Interviewer: The binder covers a lysine-rich helix, the loop leading into it, and an aromatic stretch near the chain's end. The target is RuvC, a crossover junction endodeoxyribonuclease from the Parcubacteria group; enzymes of this family cut the four-way DNA junctions formed during recombination. These are the two starting sequences.
Target: MRFIGIDPGTTRIGYGVVDYEKDLSLVKYGVLEISASSDIDRLNELGTRFLDLLKSVSPDVAGVEVLYFAKNQKTALSVSQARGVILYLLSKTGIPIYEYGPNHVKQALTSYGASDKKAVALMVKKLLKIDILSGHDDASDALAIAITTAYSHGRFDFYRSG
Starting binder: DEEEEERELAEKFIELEESFPENHADLFANDDDDRSNEELIEIFEAEYELYKKMLDKVEETLEHKGFSDFLEELAFELREMLSAIEEVIEELRQ

This is the structural model for those sequences.
Amino acid sequence: MRFIGIDPGTTRIGYGVVDYEKDLSLVKYGVLEISASSDIDRLNELGTRFLDLLKSVSPDVAGVEVLYFAKNQKTALSVSQARGVILYLLSKTGIPIYEYGPNHVKQALTSYGASDKKAVALMVKKLLKIDILSGHDDASDALAIAITTAYSHGRFDFYRSG
Amino acid sequence: DEEEEERELAEKFIELEESFPENHADLFANDDDDRSNEELIEIFEAEYELYKKMLDKVEETLEHKGFSDFLEELAFELREMLSAIEEVIEELRQ
């Protein structure tokens, strides 16, 4: 199965894609950097580029980070708007969507769930068995979300079906 | 009953994962971005102990129950997590 993890931000959206059958393997990762200057144009650019990403990777399951309300209300609102576009486009695909807090449930029990970027990157590299993880911290966080989604998907289905 | 035992185990593991930060609040007292390698090692060691207890329980259940696709997959995931944690701790000690 193919899992996409998404770490939404205002102008930078981290994404990570992994395959999980018997083993976990890296497919793709990166950051969508949104350059448009107005709020509406940024959301339009995000929507266009995220839709293209979904078409190119064709994920079976998605994981999305839940927004924590921080001290800056303006930043929280902007991230909520970007997250809304992402969730809308994901919902149109009909795939399962899981939402994760940065320090909640599946993320809090590993350094993946800690906000320490070094620890997240170290765990992601070891779990994917790769020596180098280039790019931004947002891509590492998105890959961590994808890995958590891959490991948790089978447990949630068993857990819910009973 | 066997399926119910597996469900109860999965629910208990989720509960343990959710309570980990609160159960180790002293390890999370410092700001995340300021943690030293030694502080990170302590957190990883506590996570190792948690996942090791989970793996021990899964393996014990498998000995009692025999074959289970669910428990075998869970044991594999826990072994991969434990191995990754050990490698991270080793790297942080460099």
């Amino acid at each position: 199965m193919r899992f996409i993890g998404i770490d939404p931000g205002t102008t930078r959206i981290g994404y990570g894609v992994v395959d999980y059958e018997k083993d976990l393997s890296l497919v793709k990762y990166g950051v969508l950097e949104i350059s448009a200057s107005s709020d509406i144009d940024r959301l339009n650019e995000l929507g266009t580029r995220f839709l293209d990403l979904l078409k190119s990777v064709s994920p079976d399951v998605a994981g999305v980070e839940v927004l924590y309300f921080a001290k800056n209300q303006k930043t929280a609102l902007s991230v909520s708007q970007a997250r809304g576009v992402i969730l809308y486009l994901l919902s149109k695909t009909g795939i399962p969507i899981y939402e994760y807090g940065p320090n909640h449930v599946k993320q809090a029990l590993t350094s993946y769930g800690a906000s320490d970027k070094k620890a997240v990157a170290l765990m992601v590299k070891k779990l994917l068995k790769i020596d180098i993880l280039s790019g931004h911290d947002d891509a590492s966080d998105a890959l961590a979300i994808a890995i958590t989604t891959a490991y948790s998907h089978g447990r949630f289905d068993f857990y819910r079906s009973g | 009953d066997e399926e119910e035992e597996e469900r109860e185990l999965a629910e208990k593991f989720i509960e343990l994962e959710e309570s980990f930060p609160e159960n180790h609040a002293d390890l999370f007292a410092n700001d995340d971005d300021d943690r030293s390698n030694e502080e990170l090692i302590e957190i990883f060691e506590a996570e190792y102990e948690l996942y090791k207890k989970m793996l021990d329980k899964v393996e014990e259940t498998l000995e009692h129950k025999g074959f289970s696709d669910f428990l075998e997959e869970l044991a594999f995931e826990l072994r991969e997590m434990l191995s990754a944690i050990e490698e991270v701790i080793e790297e942080l000690r460099q």
What does that surface offer?

Designer: Three kinds of chemistry. The target's helix shows apolar A119, L122, M123 and L127 among basic K118, K125 and K126. The loop before it carries S111, Y112, S115 and acidic D116. Further along lie R155, F156, F158, Y159 and R160. The binder is a three-helix minibinder of 94 residues. In its starting model, helix 1 leans on F158 and Y159, helix 2 reaches T110, S111, D116, A119 and M123, and helix 3 sets V88, A84 and I85 on the apolar strip while E91 pairs with K126. Every structure and every verdict on binding here is computed; none is measured.

Interviewer: Begin with four substitutions together: F20V, P21M, D32K and F70M. Rank the mutant against the baseline: which is predicted to bind more strongly?

Designer: The baseline, by a large predicted margin, so it stays. On the binder, F20 and P21 sit in helix 1 without steady target contacts, D32 is in a loop just grazing S115, and F70 on helix 3 rests on R155 and F158. The mutant isn't placed reliably, so its contacts can't be read. Losing F70's aromatic ring may contribute, but nothing here separates the four.

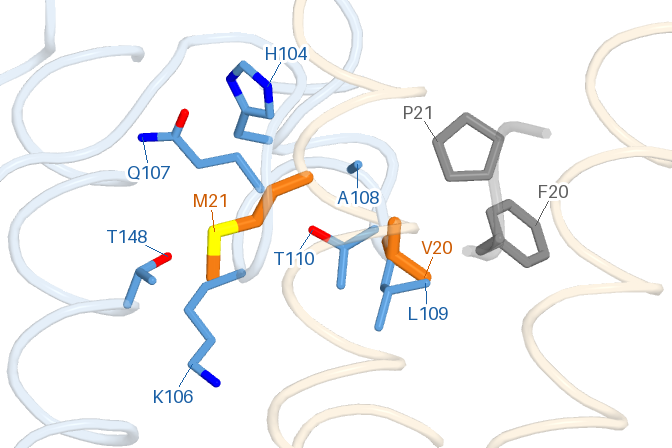
P21M and F20V with the mutant laid onto the earlier design's pose, near target residues H104, K106, Q107, A108, L109, T110 and T148; old side chains are gray, new ones orange and the target's residues blue. In every panel, a dashed line is a polar contact in that particular model; the text counts only contacts that most of the models share.

Interviewer: Now a single substitution, V88K. Does it improve binding, or is it a liability?

Designer: It's a liability, and a large one by prediction; the baseline keeps V88. That binder residue sits on helix 3, against the target's L122 and M123. The model finds no trustworthy placement for the mutant. A likely reason is that lysine brings a positive charge to an apolar contact with the target's own lysine, K126, nearby.

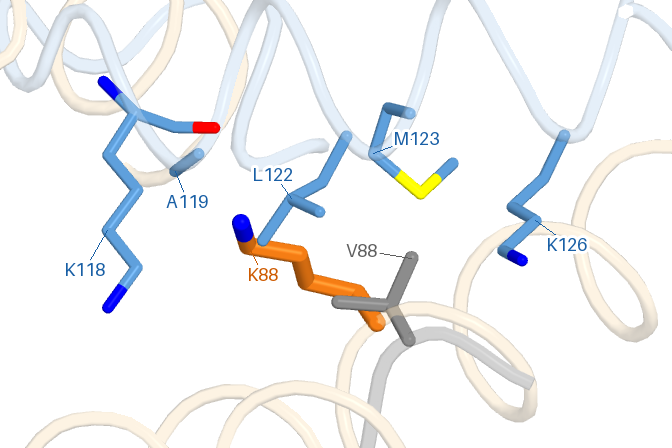
V88K with the mutant laid onto the earlier design's pose, near target residues K118, A119, L122, M123 and K126.

Interviewer: Quick sanity check on I85L: gain, loss, or wash?

Designer: Loss, and a large one as predicted, so I85 remains. It lies on the binder's helix 3 and touches the target's M123. Leucine is just as apolar and about the same size, yet the mutant's pose can't be trusted. The contacts don't explain the result.

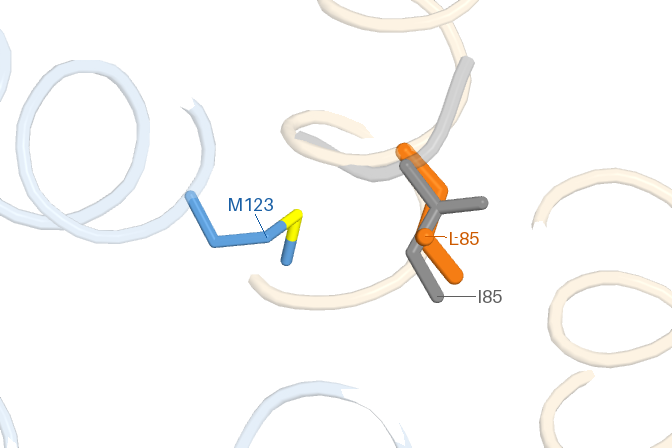
I85L near target residue M123.

Interviewer: Next, E17K, Y51F, E77W and E91R in one mutant. Will they let the binder engage the target more strongly?

Designer: No, less strongly by prediction, and the baseline is unchanged. The binder also settles in a different pose. On helix 1, K17 gains hydrogen bonds to the backbone of Q107 and T110, where E17 only brushes V105. On helix 2, position 51 has no steady contact either way. On helix 3, E77 gives up a hydrogen bond to Y20 and its contact with Y151, while W77 lands on T110, S111, A119 and M123. E91 loses its salt bridge with K126, plausibly because arginine has the same charge as that lysine. The shares of the four can't be told apart.

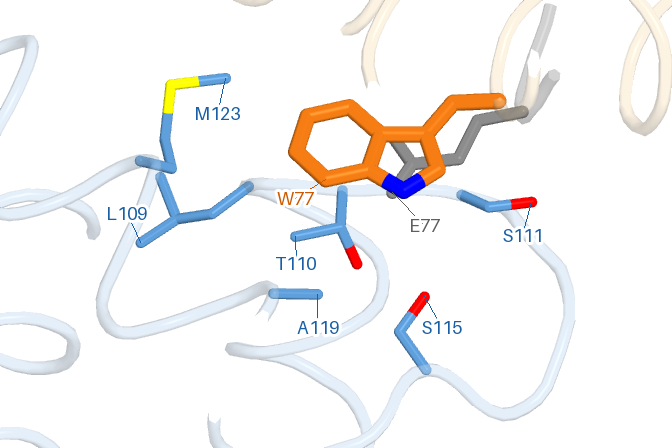
E77W with the old binder laid onto the new pose, near target residues L109, T110, S111, S115, A119 and M123.

Interviewer: What's the binding verdict on E87Q?

Designer: Unfavorable: much weaker predicted binding, so E87 stays. This binder residue on helix 3 lies along the target's K126. Glutamine is close to glutamate in size and still polar, but it has no negative charge to offer a lysine, which may be what matters. The mutant has no dependable pose, so its new contacts are unknown.

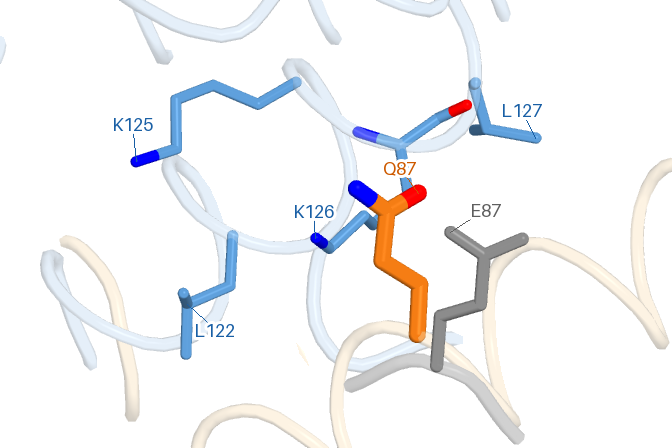
E87Q with the mutant laid onto the earlier design's pose, near target residues L122, K125, K126 and L127.

Interviewer: And D32Y, on its own: does it favour binding or disfavour it?

Designer: It disfavours it strongly, according to the prediction, and D32 is kept. In this baseline the loop residue has only a slight touch on the target's S115, so there is little contact to lose. The mutant isn't modelled with confidence, and the contacts alone don't account for so large a drop.

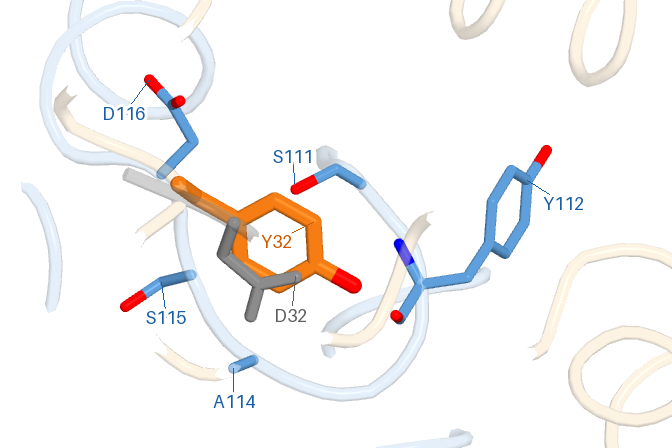
D32Y near target residues S111, Y112, A114, S115 and D116.

Interviewer: Take D34G and E73R together. Rank that mutant against the baseline: which should bind more strongly?

Designer: The mutant is predicted to bind more strongly, by a plain margin, so both substitutions carry forward. Position 34, in a binder loop, has no steady target contact before or after. Position 73, on helix 3, only skims Y20 with either side chain. The one recorded gain is elsewhere: the binder's M81 now reaches L109. That leaves the improvement mostly unexplained, and neither substitution can claim it alone.

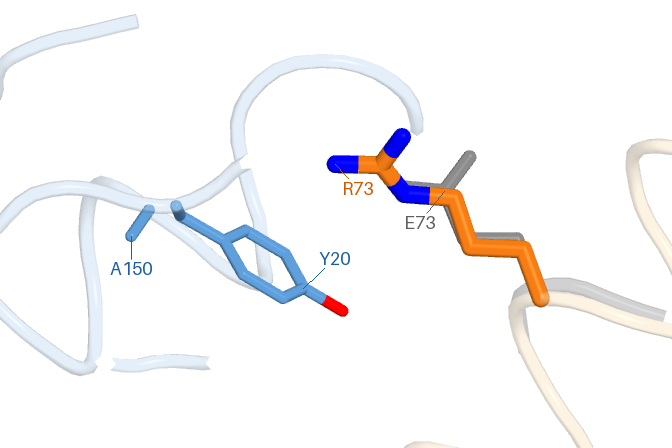
E73R near target residues Y20 and A150.

Interviewer: On that new baseline, try E11S, E80M, E87K and E91D. Does the set improve binding, or is it a liability?

Designer: It's a liability, with a large predicted loss, and none of the four is kept. E11, on helix 1, has no steady contact here. The other three are on helix 3: E80 pairs with the target's K129, while E87 and E91 both engage K126. E80M and E87K remove negative charge facing lysines, a reasonable suspect, although E91D keeps its charge. The mutant's pose is unreliable, and the set doesn't say which change does the damage.

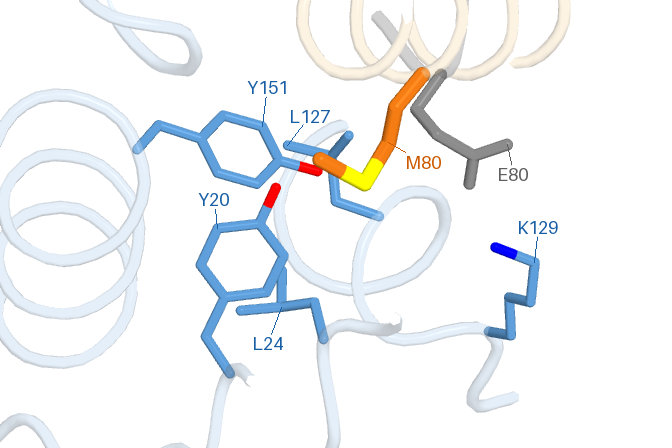
E80M with the mutant laid onto the earlier design's pose, near target residues Y20, L24, L127, K129 and Y151.

Interviewer: Quick sanity check on A10R, P21Q, E77Y and E87D as a group: gain, loss, or wash?

Designer: Gain, and a large one in the prediction; all four join the baseline. On helix 1, A10 merely grazes F158, whereas R10 lies against F158 and Y159. P21 gives up its contact with Y112, and Q21 has no steady one. On helix 3, E77 trades a hydrogen bond to Y20 and a salt bridge with R155 for Y77's contact with F156, keeping Y151. D87 still meets K126, with its negative charge intact. The binder's L9 and F13 also reach F158, and F13 reaches Y159. The fuller cover of this aromatic patch probably helps, but the credit belongs to the group.

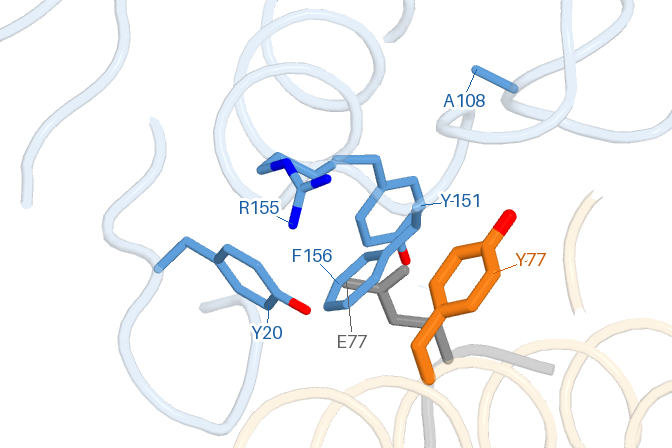
E77Y near target residues Y20, A108, Y151, R155 and F156.

Interviewer: From there, a single change on helix 2, E47M. Will it let the binder engage the target more strongly?

Designer: Yes, more strongly by prediction, a plain gain, and M47 enters the baseline. E47 touches T110 and S111 and hydrogen-bonds to the backbone of Y112. M47 keeps T110 and adds M123. An apolar side chain probably suits M123 better than a charged one. Elsewhere, the binder's E17 picks up hydrogen bonds to Q107 and Y159, while E6 loses F158 and E91 loses L122. Since this substitution is alone, the predicted gain is its own.

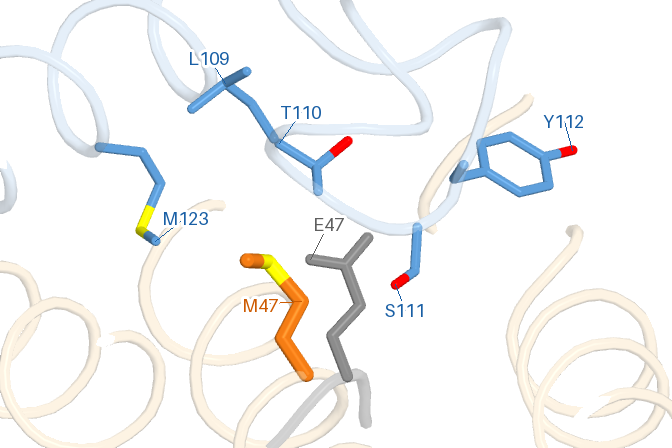
E47M near target residues L109, T110, S111, Y112 and M123.

Interviewer: What's the binding verdict on F13W with D32Y?

Designer: Unfavorable: weaker predicted binding, so F13 and D32 stay. On helix 1, F13 touches both F158 and Y159, but W13 keeps only F158. In the loop, D32 now forms a salt bridge with K106 and contacts D116; Y32 just brushes S115 and D116. Tyrosine can't replace that charge pairing, which may be part of the loss. The binder's L9, I14 and E17 lose contacts too, and the pair isn't separated.

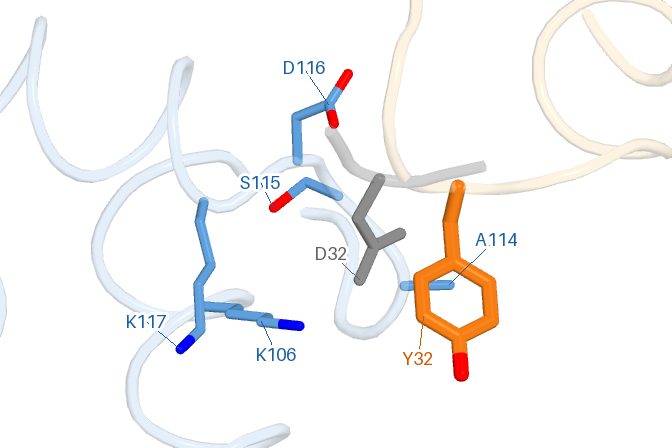
D32Y near target residues K106, A114, S115, D116 and K117.

Interviewer: Does F13M, alone, favour binding or disfavour it?

Designer: Neither, it seems: the mutant is predicted to bind about as well, and the baseline keeps F13. Methionine holds on to Y159 but gives up F158. Both side chains are apolar and sizeable, which may be enough at this spot on helix 1.

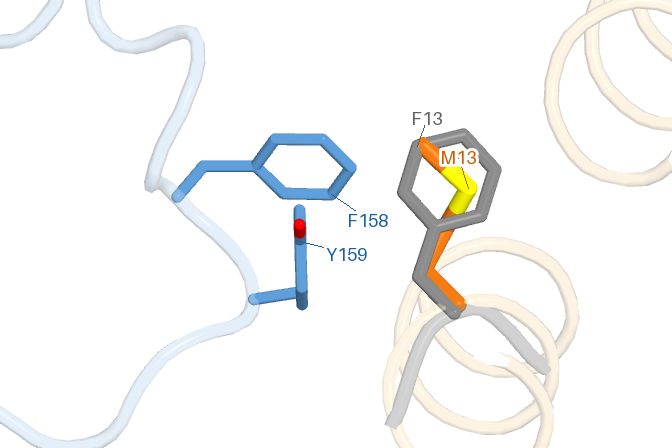
F13M near target residues F158 and Y159.

Interviewer: Rank R10Y plus F44I against the baseline: which is the stronger predicted binder?

Designer: The baseline, by a wide predicted margin, so neither substitution is adopted. On helix 1, R10 hydrogen-bonds to the backbone of F158 and lies on F158 and Y159. On helix 2, F44 fills in against A119, L122 and M123. The mutant's placement is too uncertain to read. Isoleucine is smaller than phenylalanine and has no ring, so it may cover that apolar area less well, but the two changes are not isolated.

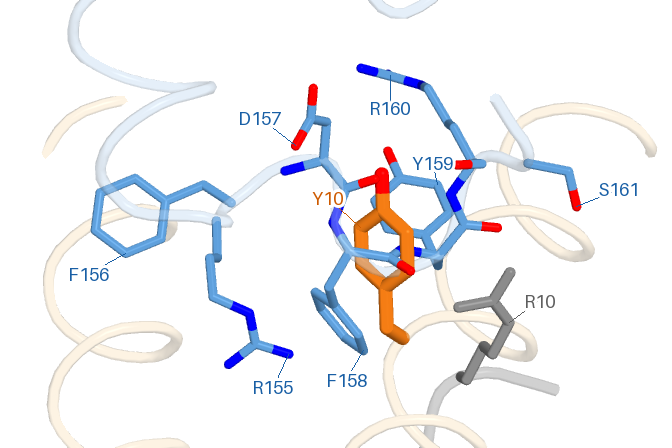
R10Y with the mutant laid onto the earlier design's pose, near target residues R155, F156, D157, F158, Y159, R160 and S161.

Interviewer: Back to helix 3 with E91K. Does it improve binding, or is it a liability?

Designer: It's a liability, with a large predicted loss, and E91 stays. The glutamate forms salt bridges with the target's K125 and K126. Lysine reverses the charge, so repulsion probably replaces attraction. The model gives no reliable pose for the mutant.

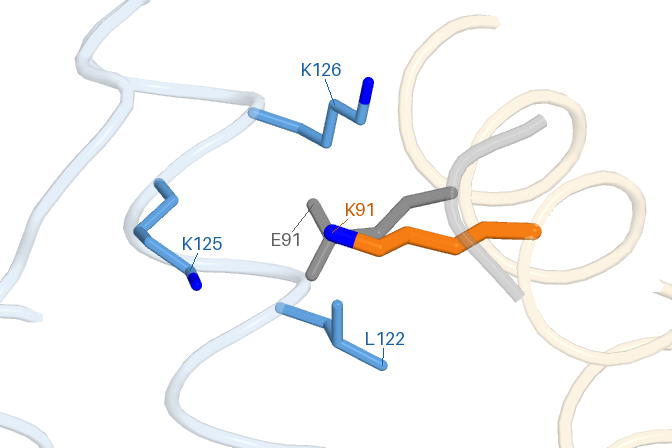
E91K near target residues L122, K125 and K126.

Interviewer: Quick sanity check on E17N, F28L, D32P and F70Y: gain, loss, or wash?

Designer: Loss, a plain one by prediction, and the baseline stands. On helix 1, E17 gives up hydrogen bonds to Q107 and Y159 and a salt bridge with R160; N17 has just one hydrogen bond, to the backbone of S111. L28 keeps F28's contact with Y112. In the loop, P32 still meets D116 but loses the salt bridge with K106. On helix 3, Y70 retains F156 but not R155 or F158. Two lost charge pairs offer a plausible reason, though the four changes come as one.

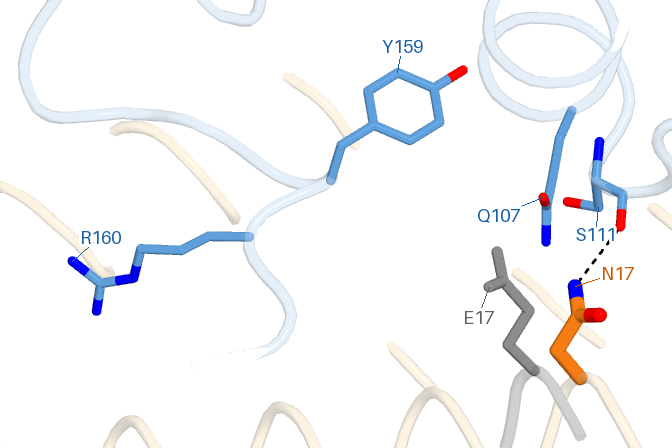
E17N near target residues Q107, S111, Y159 and R160.

Interviewer: Now E6H, L40F, F76I and I85M. Will they let the binder engage the target more strongly?

Designer: No, much less strongly by prediction, so all four are dropped. H6, on helix 1, loses E6's salt bridge with R155 and only skims F158. F40, on helix 2, keeps D116 and K118. On helix 3, I76 loses F76's contact with K22 and D23, while M85 still touches M123. Some contacts appear elsewhere, including the binder's R73 on R155, but E17 loses its salt bridge with R160. Losing acidic partners for the target's arginines may weigh most; the set can't confirm it.

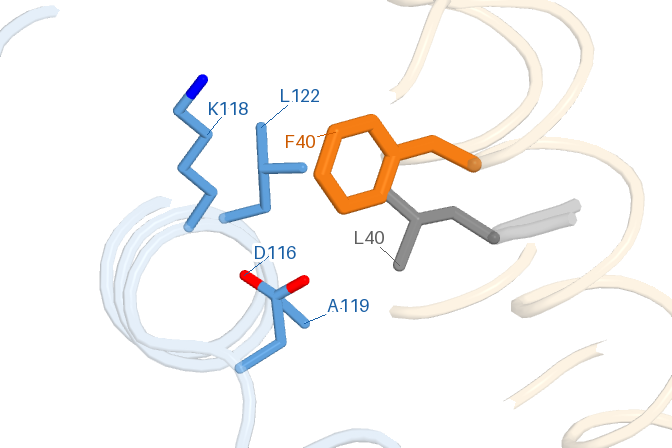
L40F near target residues D116, K118, A119 and L122.

Interviewer: What's the binding verdict on N37W, L40M, L74K and L92R?

Designer: Unfavorable: much weaker predicted binding, with the baseline unchanged. On helix 2, W37 loses N37's light touch on K118, and M40 swaps D116 for A119 while keeping K118. On helix 3, K74 keeps F158 but loses F156, and R92 has only a faint contact with L122, where L92 sits firmly. Putting charge in place of two apolar leucines is a likely problem, though no single change is tested alone.

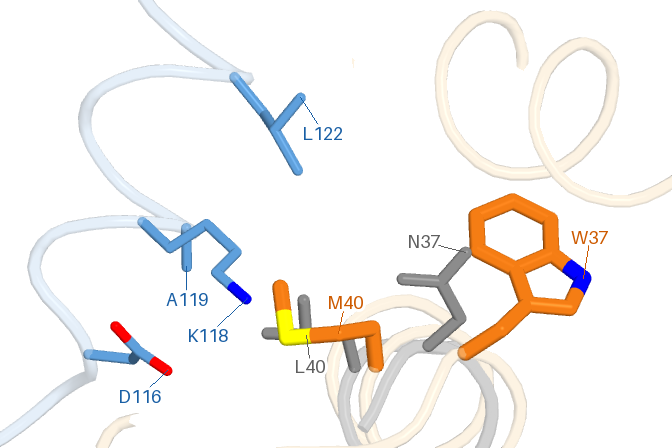
L40M and N37W near target residues D116, K118, A119 and L122.

Interviewer: And L9D, F20G, M54Q and L92K: do they favour binding or disfavour it?

Designer: They disfavour it, heavily in the prediction, and the baseline holds. The pose shifts. D9 and G20, on helix 1, lose F158 and S111 respectively, and Q54, on helix 2, loses Y159. K92, on helix 3, still touches L122. The binder's R10 also comes away from F158 and Y159. Swapping apolar side chains for polar or tiny ones probably weakens the hold on the aromatic patch, but the blame is shared.

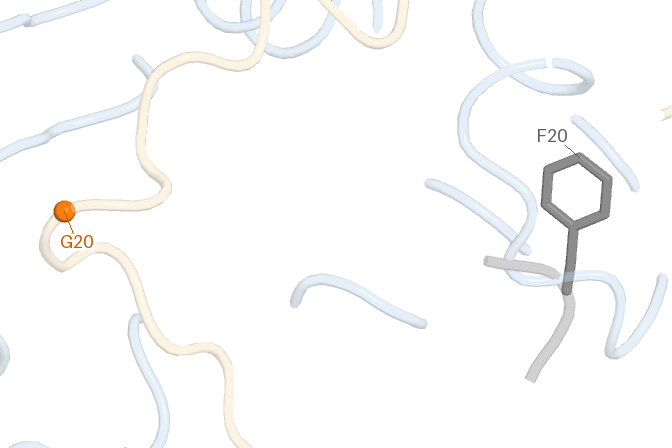
F20G with the old binder laid onto the new pose; no target residue is close enough to be drawn.

Interviewer: So which design stands as the overall best?

Designer: The baseline that took in E47M. Relative to the start it carries A10R, P21Q, D34G, E47M, E73R, E77Y and E87D, and it is predicted to bind far more strongly, with a confidently modelled interface.
Final binder: DEEEEERELREKFIELEESFQENHADLFANDDDGRSNEELIEIFEAMYELYKKMLDKVEETLEHKGFSDFLERLAFYLREMLSAIEDVIEELRQ

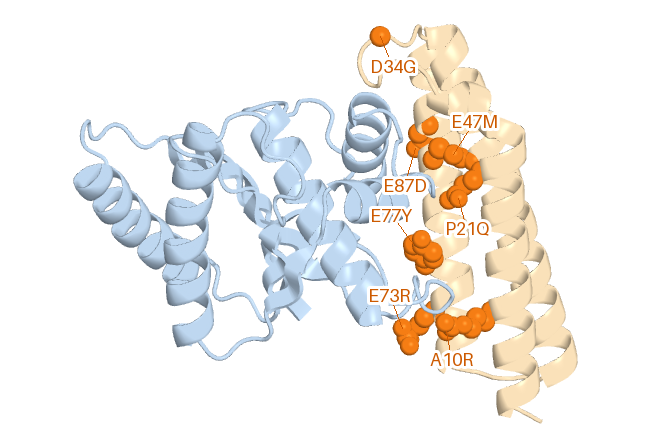
The whole final complex, with the target in pale blue, the binder in pale orange and the side chains that differ from the start as orange spheres.

Interviewer: What does this target want from a binder?

Designer: The predictions favor matching each part of the surface in kind. Facing the target's K125 and K126, the binder needs acids: E91K and E87Q each fail alone, while D87 is accepted within a successful group. Along A119, L122 and M123, they favor apolar side chains. V88K fails alone and E47M succeeds alone; F44 and L92 fit the pattern, but their replacements are tested only in groups. I85 is best left as it is, since even leucine is predicted to do badly there, for no visible reason.

At F158 and Y159, helix 1 does well with L9, R10 and a sizeable apolar residue at 13, where phenylalanine and methionine come out about equal. E6 and E17 look useful as partners for R155 and R160, and D32 for K106. Of those three, only D32 has a substitution tested alone, and D32Y fails before that salt bridge appears in the model. On helix 3, F70, L74 and Y77 cover the aromatic stretch, though their individual worth is unsettled.

What to avoid, then, is positive charge facing the lysine-rich helix, and polar replacements where the binder meets apolar or aromatic residues. Whether any of these designs really binds is still unknown.